A methionine on one helix of cytochrome c from Arsukibacterium ikkense offers a binder a flexible, oily side chain to pack against. A leucine lies about a turn away on either side, and lysines and an arginine add positive charge nearby. This protein is our target, and the binder is an 81-residue miniprotein of four helices.

Target sequence: MVYSGESTREDIQLGSYVIKPMALKGIMQLLATDMSKMTDAISREEWEKVIGIADRVADHEQPPLAEKMRILTFLGAEANKFKTYDKKVHDAAVEVKQAAQQGDGYRVIESFSTVQKNCLACHQEFRDRFQAHFYKQ

Starting binder: QSFREAIEEELREMNKEELKEAFRALLEEFKEEKSKRSSKSSSYAFAAYYMAAQALLEYAEKNGKFDEELRELIIAFLKLQ

Modelled complex:
Amino acid sequence: MVYSGESTREDIQLGSYVIKPMALKGIMQLLATDMSKMTDAISREEWEKVIGIADRVADHEQPPLAEKMRILTFLGAEANKFKTYDKKVHDAAVEVKQAAQQGDGYRVIESFSTVQKNCLACHQEFRDRFQAHFYKQ
Amino acid sequence: QSFREAIEEELREMNKEELKEAFRALLEEFKEEKSKRSSKSSSYAFAAYYMAAQALLEYAEKNGKFDEELRELIIAFLKLQ
């Protein structure tokens, strides 16, 4: 028997198929930790650390492909908008890395704010629907 | 149009096992949505699931990733209509 995970649906087994727990929450928690570490690294002018954190943010772990399919299908017409926020976060994190490689602290701050803005925009648009549908409070 | 493209982009990264897992996930989401919605809400809300299933089927056939287990999953999906 395959475990359904630790969510509120942990005791559900649907016929011969078992719904896998959503990885997205854990991925977002790891990103939140890196965003916090980024702030500290910038304030200390630790540009090699900023580069490493920016790499992790730009190429952050993606949910399993089946979970990604569940998310996009649930979003329907807005699926491309969701993917566009992820691409904007990626591109902005690459800019943070490039600025840090040049030691350009003000440009690091500017591009990091773009990372933050796109994360916030995605959360403002989708978080409540995700919690209601996938995590049921 | 843009929904179909978003789905197809993900399909291009999937092997046979990932396609079957994705389809199982779609089937279970569809069952859950169907159990929650009125008949009026059902016909509107299900379009994305039908489009995703169709895109997955077309991709699997075109790329030689179609097998008996996937056929059985598709048949189960069609019976929920």

Every structure and binding effect described here is computed, not measured.

The methionine is target M69, and the starting binder covers it with I7, L11, M14, A22 and L26. From binder helix 1, F3 lies against target T73, G76 and A79, while E9 and E10 pair with target lysines. Helix 2 runs past target Y17, I19 and R70. All mutations below are in the binder, and each mutant is made from, and compared with, the best design so far.

## Mutant 1: A6M

The predicted outcome of A6M is a less stable complex. Binder A6 hydrogen-bonds through its backbone to target K83. Methionine instead presses against target A79, N80 and K83, and the bond disappears. The longer side chain probably crowds a spot where helix 1 approaches closely, and alanine is retained.

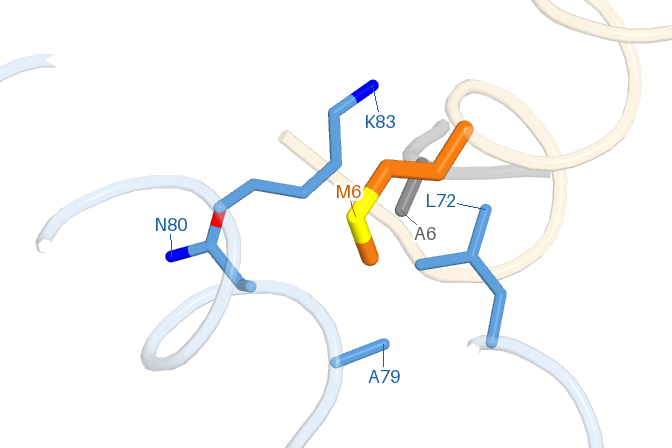
A6M beside target A79, N80 and K83, with the old side chain gray, the new one orange and target residues blue. The close-ups each come from a single predicted structure, whose polar contacts are dashed; the text follows the consensus of the predictions, so the two can differ.

## Mutant 2: F3H

The modeled complex suggests that F3H loosens binding. Histidine still lies on target T73 and G76 and adds a hydrogen bond to the backbone of L72, but it loses touch with A79. The polar bond apparently does not repay the loss of phenylalanine's broader, nonpolar face, so F3 stays.

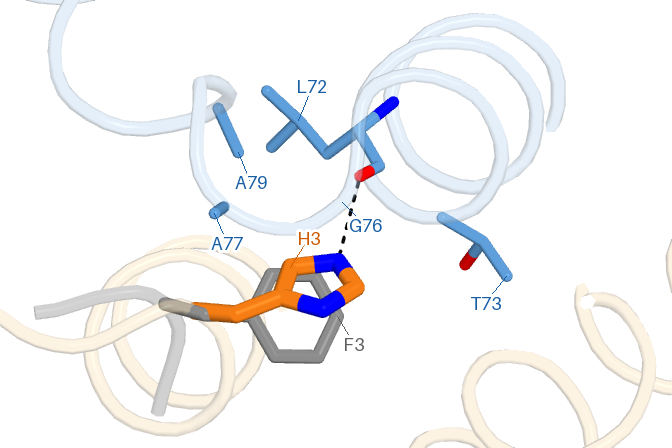
F3H with target L72, T73, G76 and A79.

## Mutant 3: F3D

For F3D, the computed verdict is much worse binding. Phenylalanine covers target T73, G76 and A79, whereas the aspartate mutant cannot be placed reliably and is discarded. A short, charged group would plausibly cover this patch poorly and be costly to strip of water.

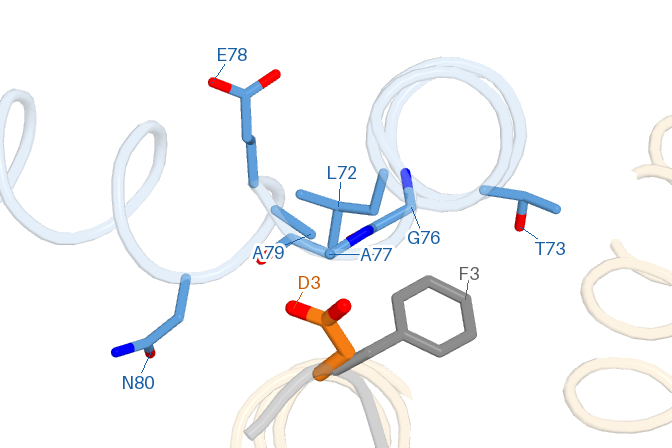
F3D laid onto the earlier design's pose, near target T73, G76 and A79.

## Mutant 4: E28D/Y49W

E28D/Y49W seems to diminish predicted affinity. Binder E28 rests on target Y17 and I19, but the shorter aspartate only grazes Y17. On helix 3, tryptophan gives up most of Y49's contact with target T73. The salt bridge from binder E21 to target K20 also goes. Either mutation could be responsible, and neither is kept.

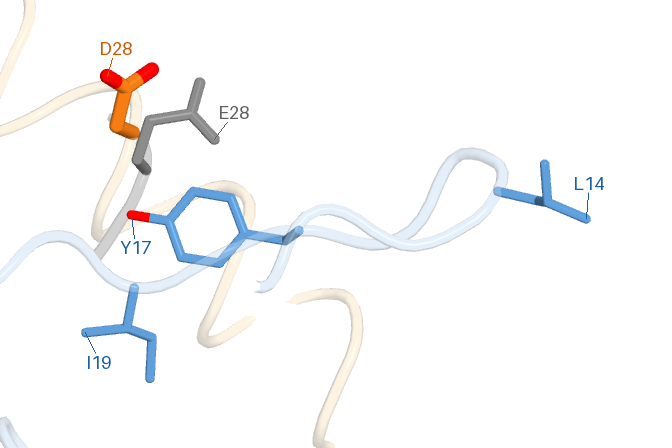
E28D with target L14, Y17 and I19.

## Mutant 5: E10D/A48E

The expected outcome of E10D/A48E is a greatly destabilized complex. Beforehand, binder E10 forms salt bridges with target K68 and K83, and binder A48 just brushes target T73 and G76. The mutant has no dependable binding geometry and is dropped. Aspartate may be too short for the lysines, or the new charge at 48 may be unwelcome.

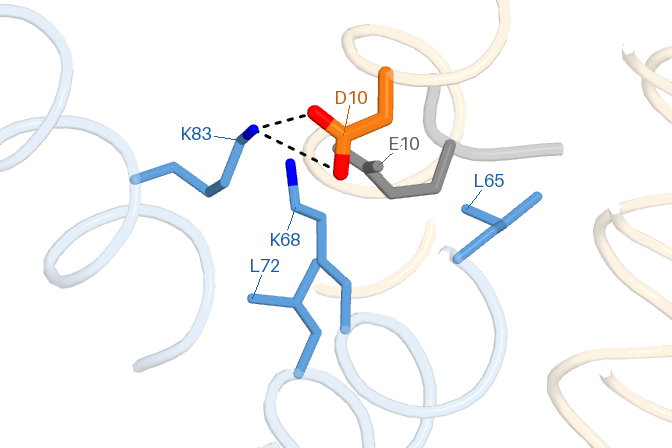
E10D with target K68, L72 and K83.

## Mutant 6: E9A/E33G

Modeling suggests that E9A/E33G loosens binding. Alanine cannot maintain E9's salt bridge to target K83, and glycine loses E33's hydrogen bond to target H133. Glycine also tends to weaken helices. These possible costs cannot be separated, and the starting design remains the best so far.

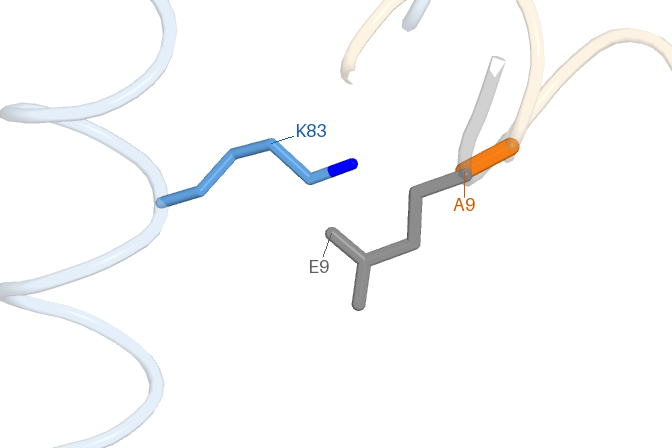
E9A beside target K83.

## Mutant 7: E28V

The computed binding verdict on E28V is an improvement. Valine preserves the packing against target Y17 and I19 and extends it to L14, while binder I7 gains contact with target L72. The patch facing position 28 is largely hydrophobic, so a compact hydrocarbon probably suits it better than a carboxylate. E28V is carried forward.

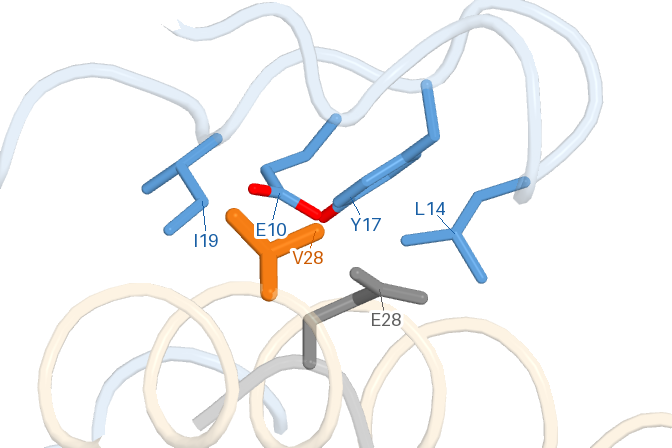
E28V with target L14, Y17 and I19.

## Mutant 8: A6L/Y44W

A6L/Y44W appears to lower predicted affinity. Like methionine, leucine at 6 contacts target A79, N80 and K83 but forfeits the backbone hydrogen bond. Binder Y44, on helix 3, touches target G76 and bonds to the backbone of A77, whereas tryptophan makes no lasting contact. The resemblance to A6M suggests crowding at 6, though Y44W may contribute. Both are set aside.

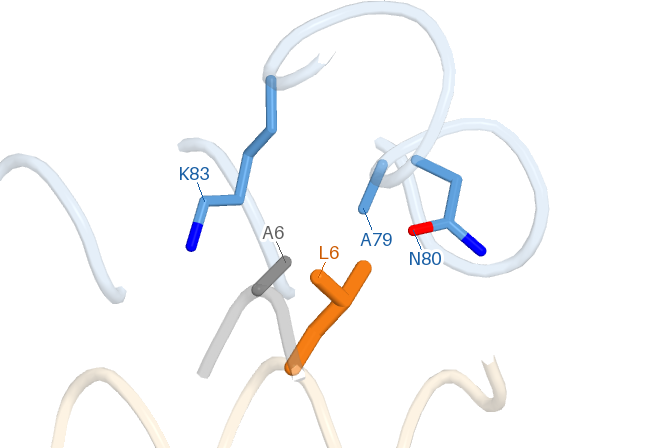
A6L with target A79, N80 and K83.

## Mutant 9: E9D/E10F

The predicted outcome of E9D/E10F is a far less stable complex. The original glutamates both pair with target K83, and E10 also reaches target K68. This mutant shortens one acid and removes the other, which plausibly undoes the charge pairing, but its placement is too uncertain to show new contacts. It is not kept.

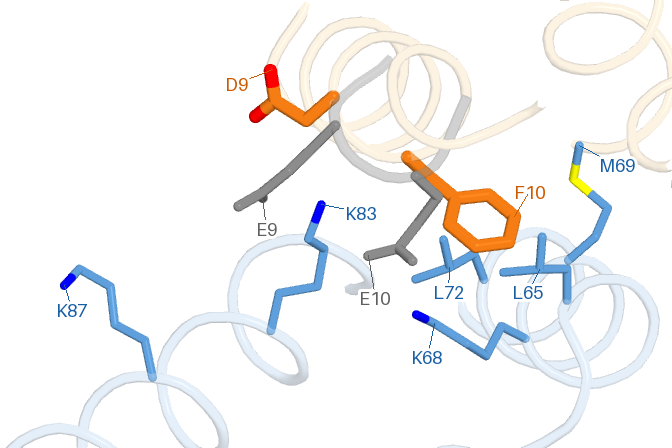
E9D/E10F with target K68, M69, L72 and K83.

## Mutant 10: V28F/Y44F

The modeled complex suggests that V28F/Y44F leaves binding about the same. Of target L14, Y17 and I19, phenylalanine at 28 retains only I19. Removing the hydroxyl at 44 ends the bond to target A77, and contact with G76 fades too. The contacts do not explain why these losses cost so little. V28 and Y44 remain.

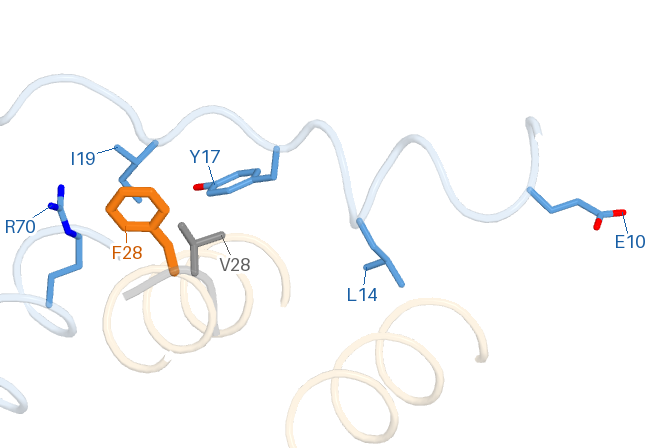
V28F with target L14, Y17, I19 and R70.

## Mutant 11: E29D/A48N

For E29D/A48N, the computed verdict is better binding. Aspartate at 29 keeps the packing and salt bridge with target R70, although the hydrogen bond to H133 is lost. Where alanine hardly reached the target, N48 now rests on T73 and hydrogen-bonds to its backbone. That bond is a plausible source of the gain, but neither mutation is tested alone. Both are carried forward with E28V.

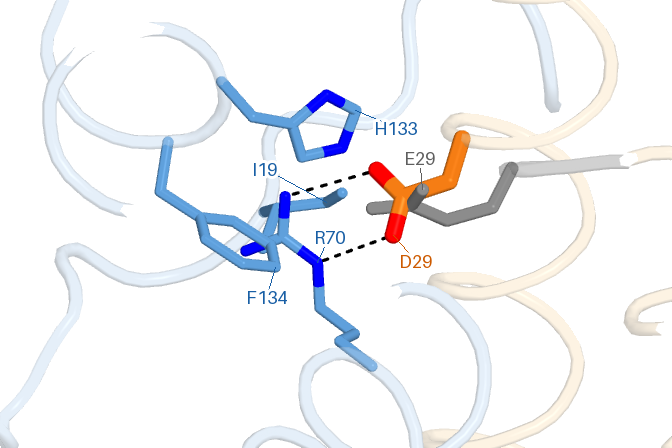
E29D with target I19, R70 and H133.

## Mutant 12: E61R

E61R seems to leave predicted affinity intact. Neither glutamate nor arginine at this helix 3 position makes sustained contact with the target, which probably explains why reversing the charge matters so little. The mutation is not adopted.

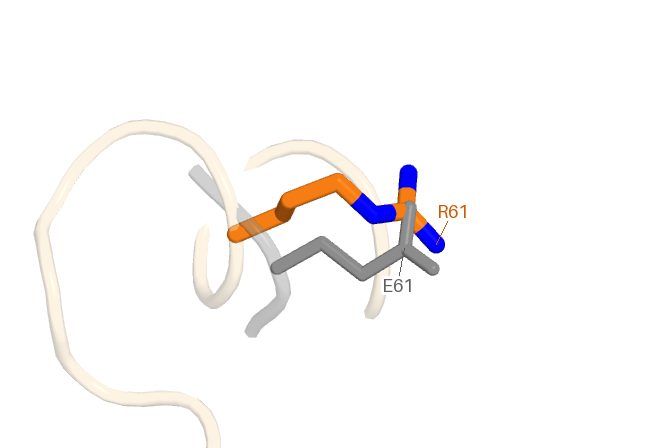
E61R, with no target residue near enough to draw.

## Mutant 13: E9R/L11V

The expected outcome of E9R/L11V is a destabilized complex. Arginine finds a hydrogen bond to target N80, but places a positive charge beside K83, where there had been a salt bridge. Valine at 11 largely withdraws from target M69. Repulsion and poorer packing may both contribute, and the pair is rejected.

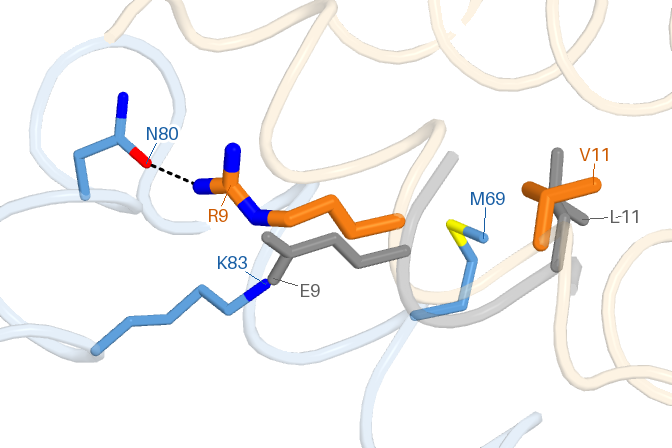
E9R/L11V with target M69, N80 and K83.

## Mutant 14: F3W/E68Q

Modeling suggests that F3W/E68Q weakens binding relative to the best design so far. Tryptophan hydrogen-bonds to the backbone of target L72 and G76, but its packing shifts from T73 and A79 toward A77. Binder position 68 has no stable target contact in either form. As with F3H, added polar bonding appears not to replace phenylalanine's fit, although F3W is not isolated here. Neither mutation is retained.

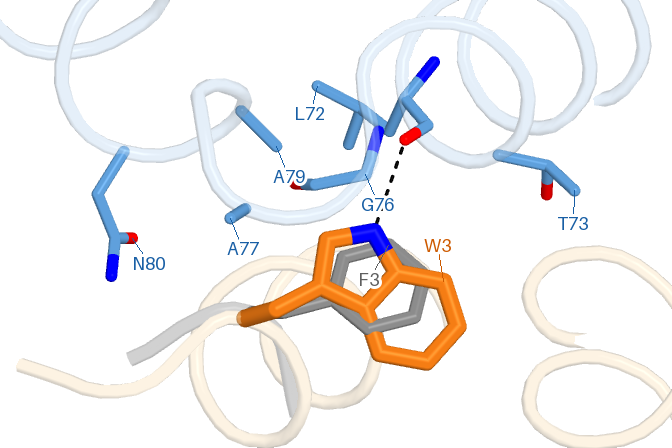
F3W with target L72, T73, G76, A77 and A79.

## Mutant 15: E10Q/L26F

The computed verdict on E10Q/L26F is worse binding. Glutamine still lies against target K68 and L72, and adds M69, but a neutral amide cannot form the salt bridges to K68 and K83. Phenylalanine at 26 meets target M69 and T73, as leucine does. Lost charge is the likelier cause, though extra bulk may matter, and both mutations are dropped.

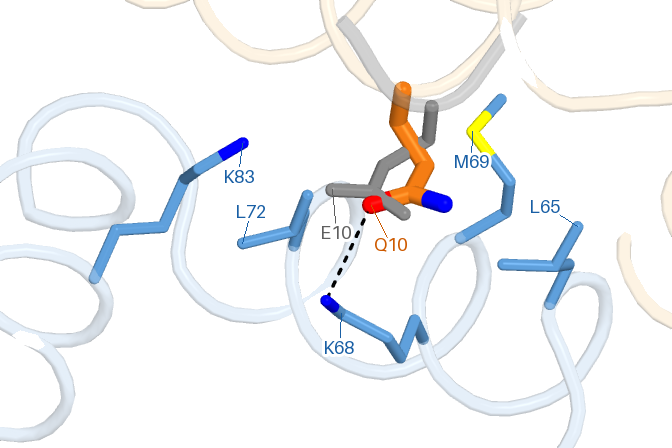
E10Q with target K68, M69, L72 and K83.

## Mutant 16: I7V

I7V appears to leave predicted affinity much as it was. Valine is one carbon smaller than isoleucine yet still reaches target M69, which may be sufficient here. A salt bridge also appears between binder E32 and target K136, with no evident net benefit. I7 stays.

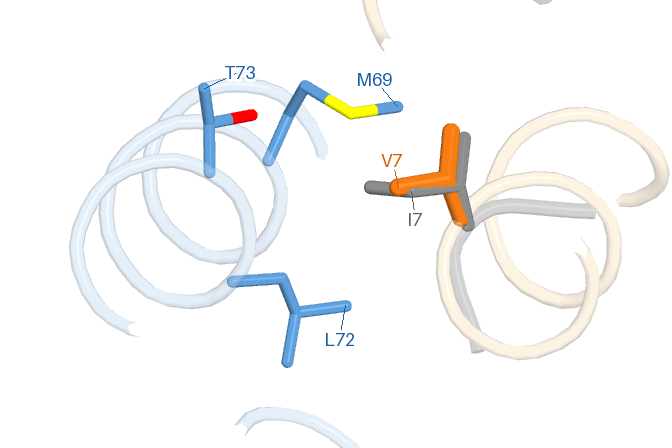
I7V with target M69, L72 and T73.

## Mutant 17: M14S/E68D

The predicted outcome of M14S/E68D is a more stable complex. Binder M14, in the loop after helix 1, leans on target L65 and M69, whereas serine only skims L65. Binder E13 also leaves L65, and binder position 68 remains off the interface.

In exchange, binder F3 and I7 gain contact with target L72, and binder E10 with target M69. A smaller loop residue may let helix 1 settle more snugly, though an indirect effect of E68D cannot be excluded. Both mutations are carried forward.

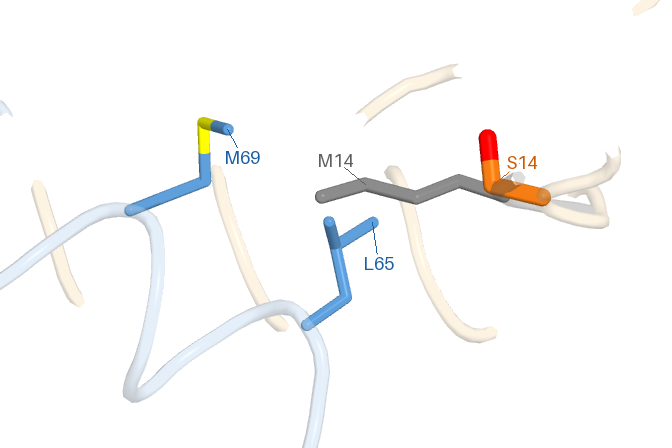
M14S with target L65 and M69.

## Mutant 18: I7M/R24I

The modeled complex suggests that I7M/R24I loosens binding. Methionine at 7 keeps isoleucine's partners, target M69 and L72. Binder R24 stretches across target L14 and Y17, but isoleucine reaches only Y17. Binder E10 and E21 lose some packing as well. Shorter reach at 24 or greater flexibility at 7 could account for the result, and neither change is kept.

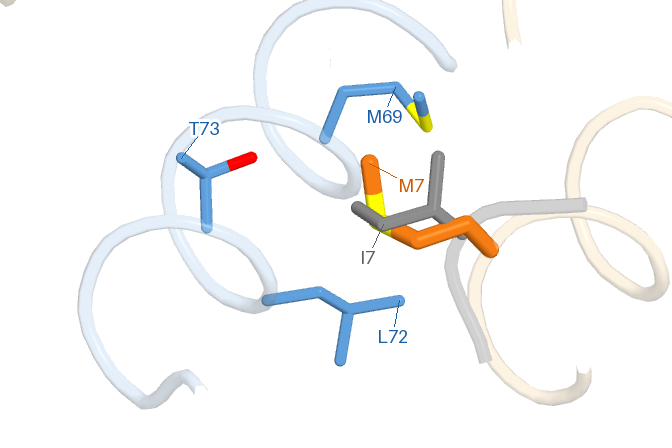
I7M with target M69, L72 and T73.

## Mutant 19: E10H/L73I

For E10H/L73I, the computed verdict is sharply worse binding. Histidine hydrogen-bonds to target K83, but the salt bridges to K68 and K83 vanish, as does the backbone bond from binder A6. Binder F3 leaves target A79, binder L11 leaves target M69, and isoleucine at 73 loses leucine's contact with target Q13. The pattern suggests that helix 1 is unsettled without its glutamate, although L73I may share the cost. The mutant is discarded.

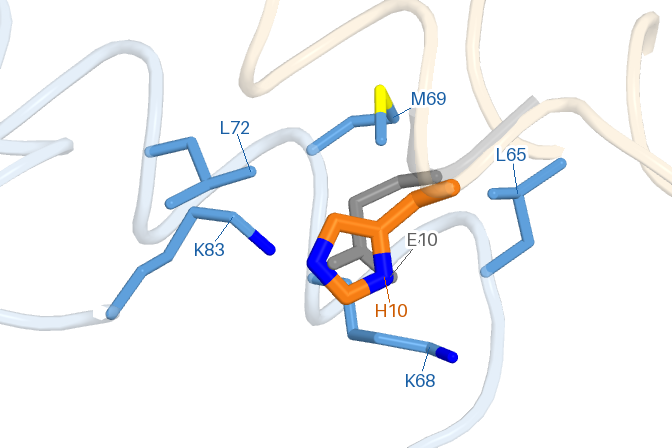
E10H with target K68, M69, L72 and K83.

## The resulting design

The best design overall is mutant 17, which carries M14S/E28V/E29D/A48N/E68D. It is predicted to bind far better than the starting design, and its interface is modeled with confidence.

Final binder: QSFREAIEEELRESNKEELKEAFRALLVDFKEEKSKRSSKSSSYAFANYYMAAQALLEYAEKNGKFDDELRELIIAFLKLQ

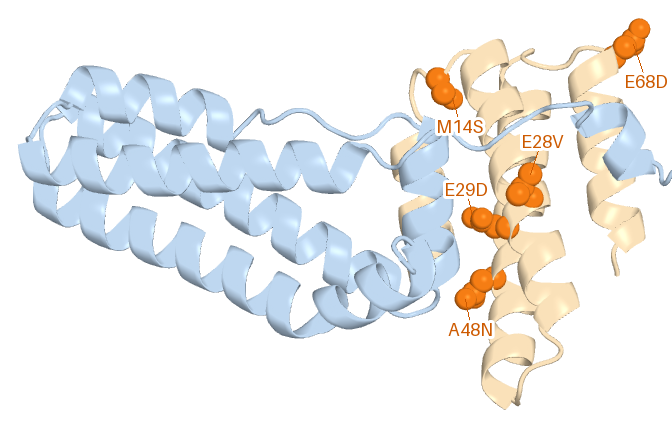
The whole final complex, with the target pale blue, the binder pale orange and side chains that differ from the start as orange spheres.

On binder helix 1, the predictions favor glutamates at 9 and 10, facing the target's K68 and K83 region. Every mutant that alters either fares worse, often greatly so when 10 is involved, although each carries a second mutation. They also favor phenylalanine at 3 and a small alanine at 6. Aliphatic side chains at binder 7, 11 and 26 cover target M69, with valine tolerated at 7.

Elsewhere, they favor a compact hydrophobic residue at binder 28, against target L14, Y17 and I19. An aspartate at 29 for target R70 and an asparagine at 48 for the backbone of target T73 are supported as a pair. Serine at binder 14 is likewise supported only together with aspartate at 68.

The predictions argue against bulk at binder 6, a charged or more polar replacement at 3, a positive charge facing target K83, and shortening or neutralizing binder E10. An added hydrogen bond is no assurance of better predicted binding when it displaces close nonpolar packing or a salt bridge.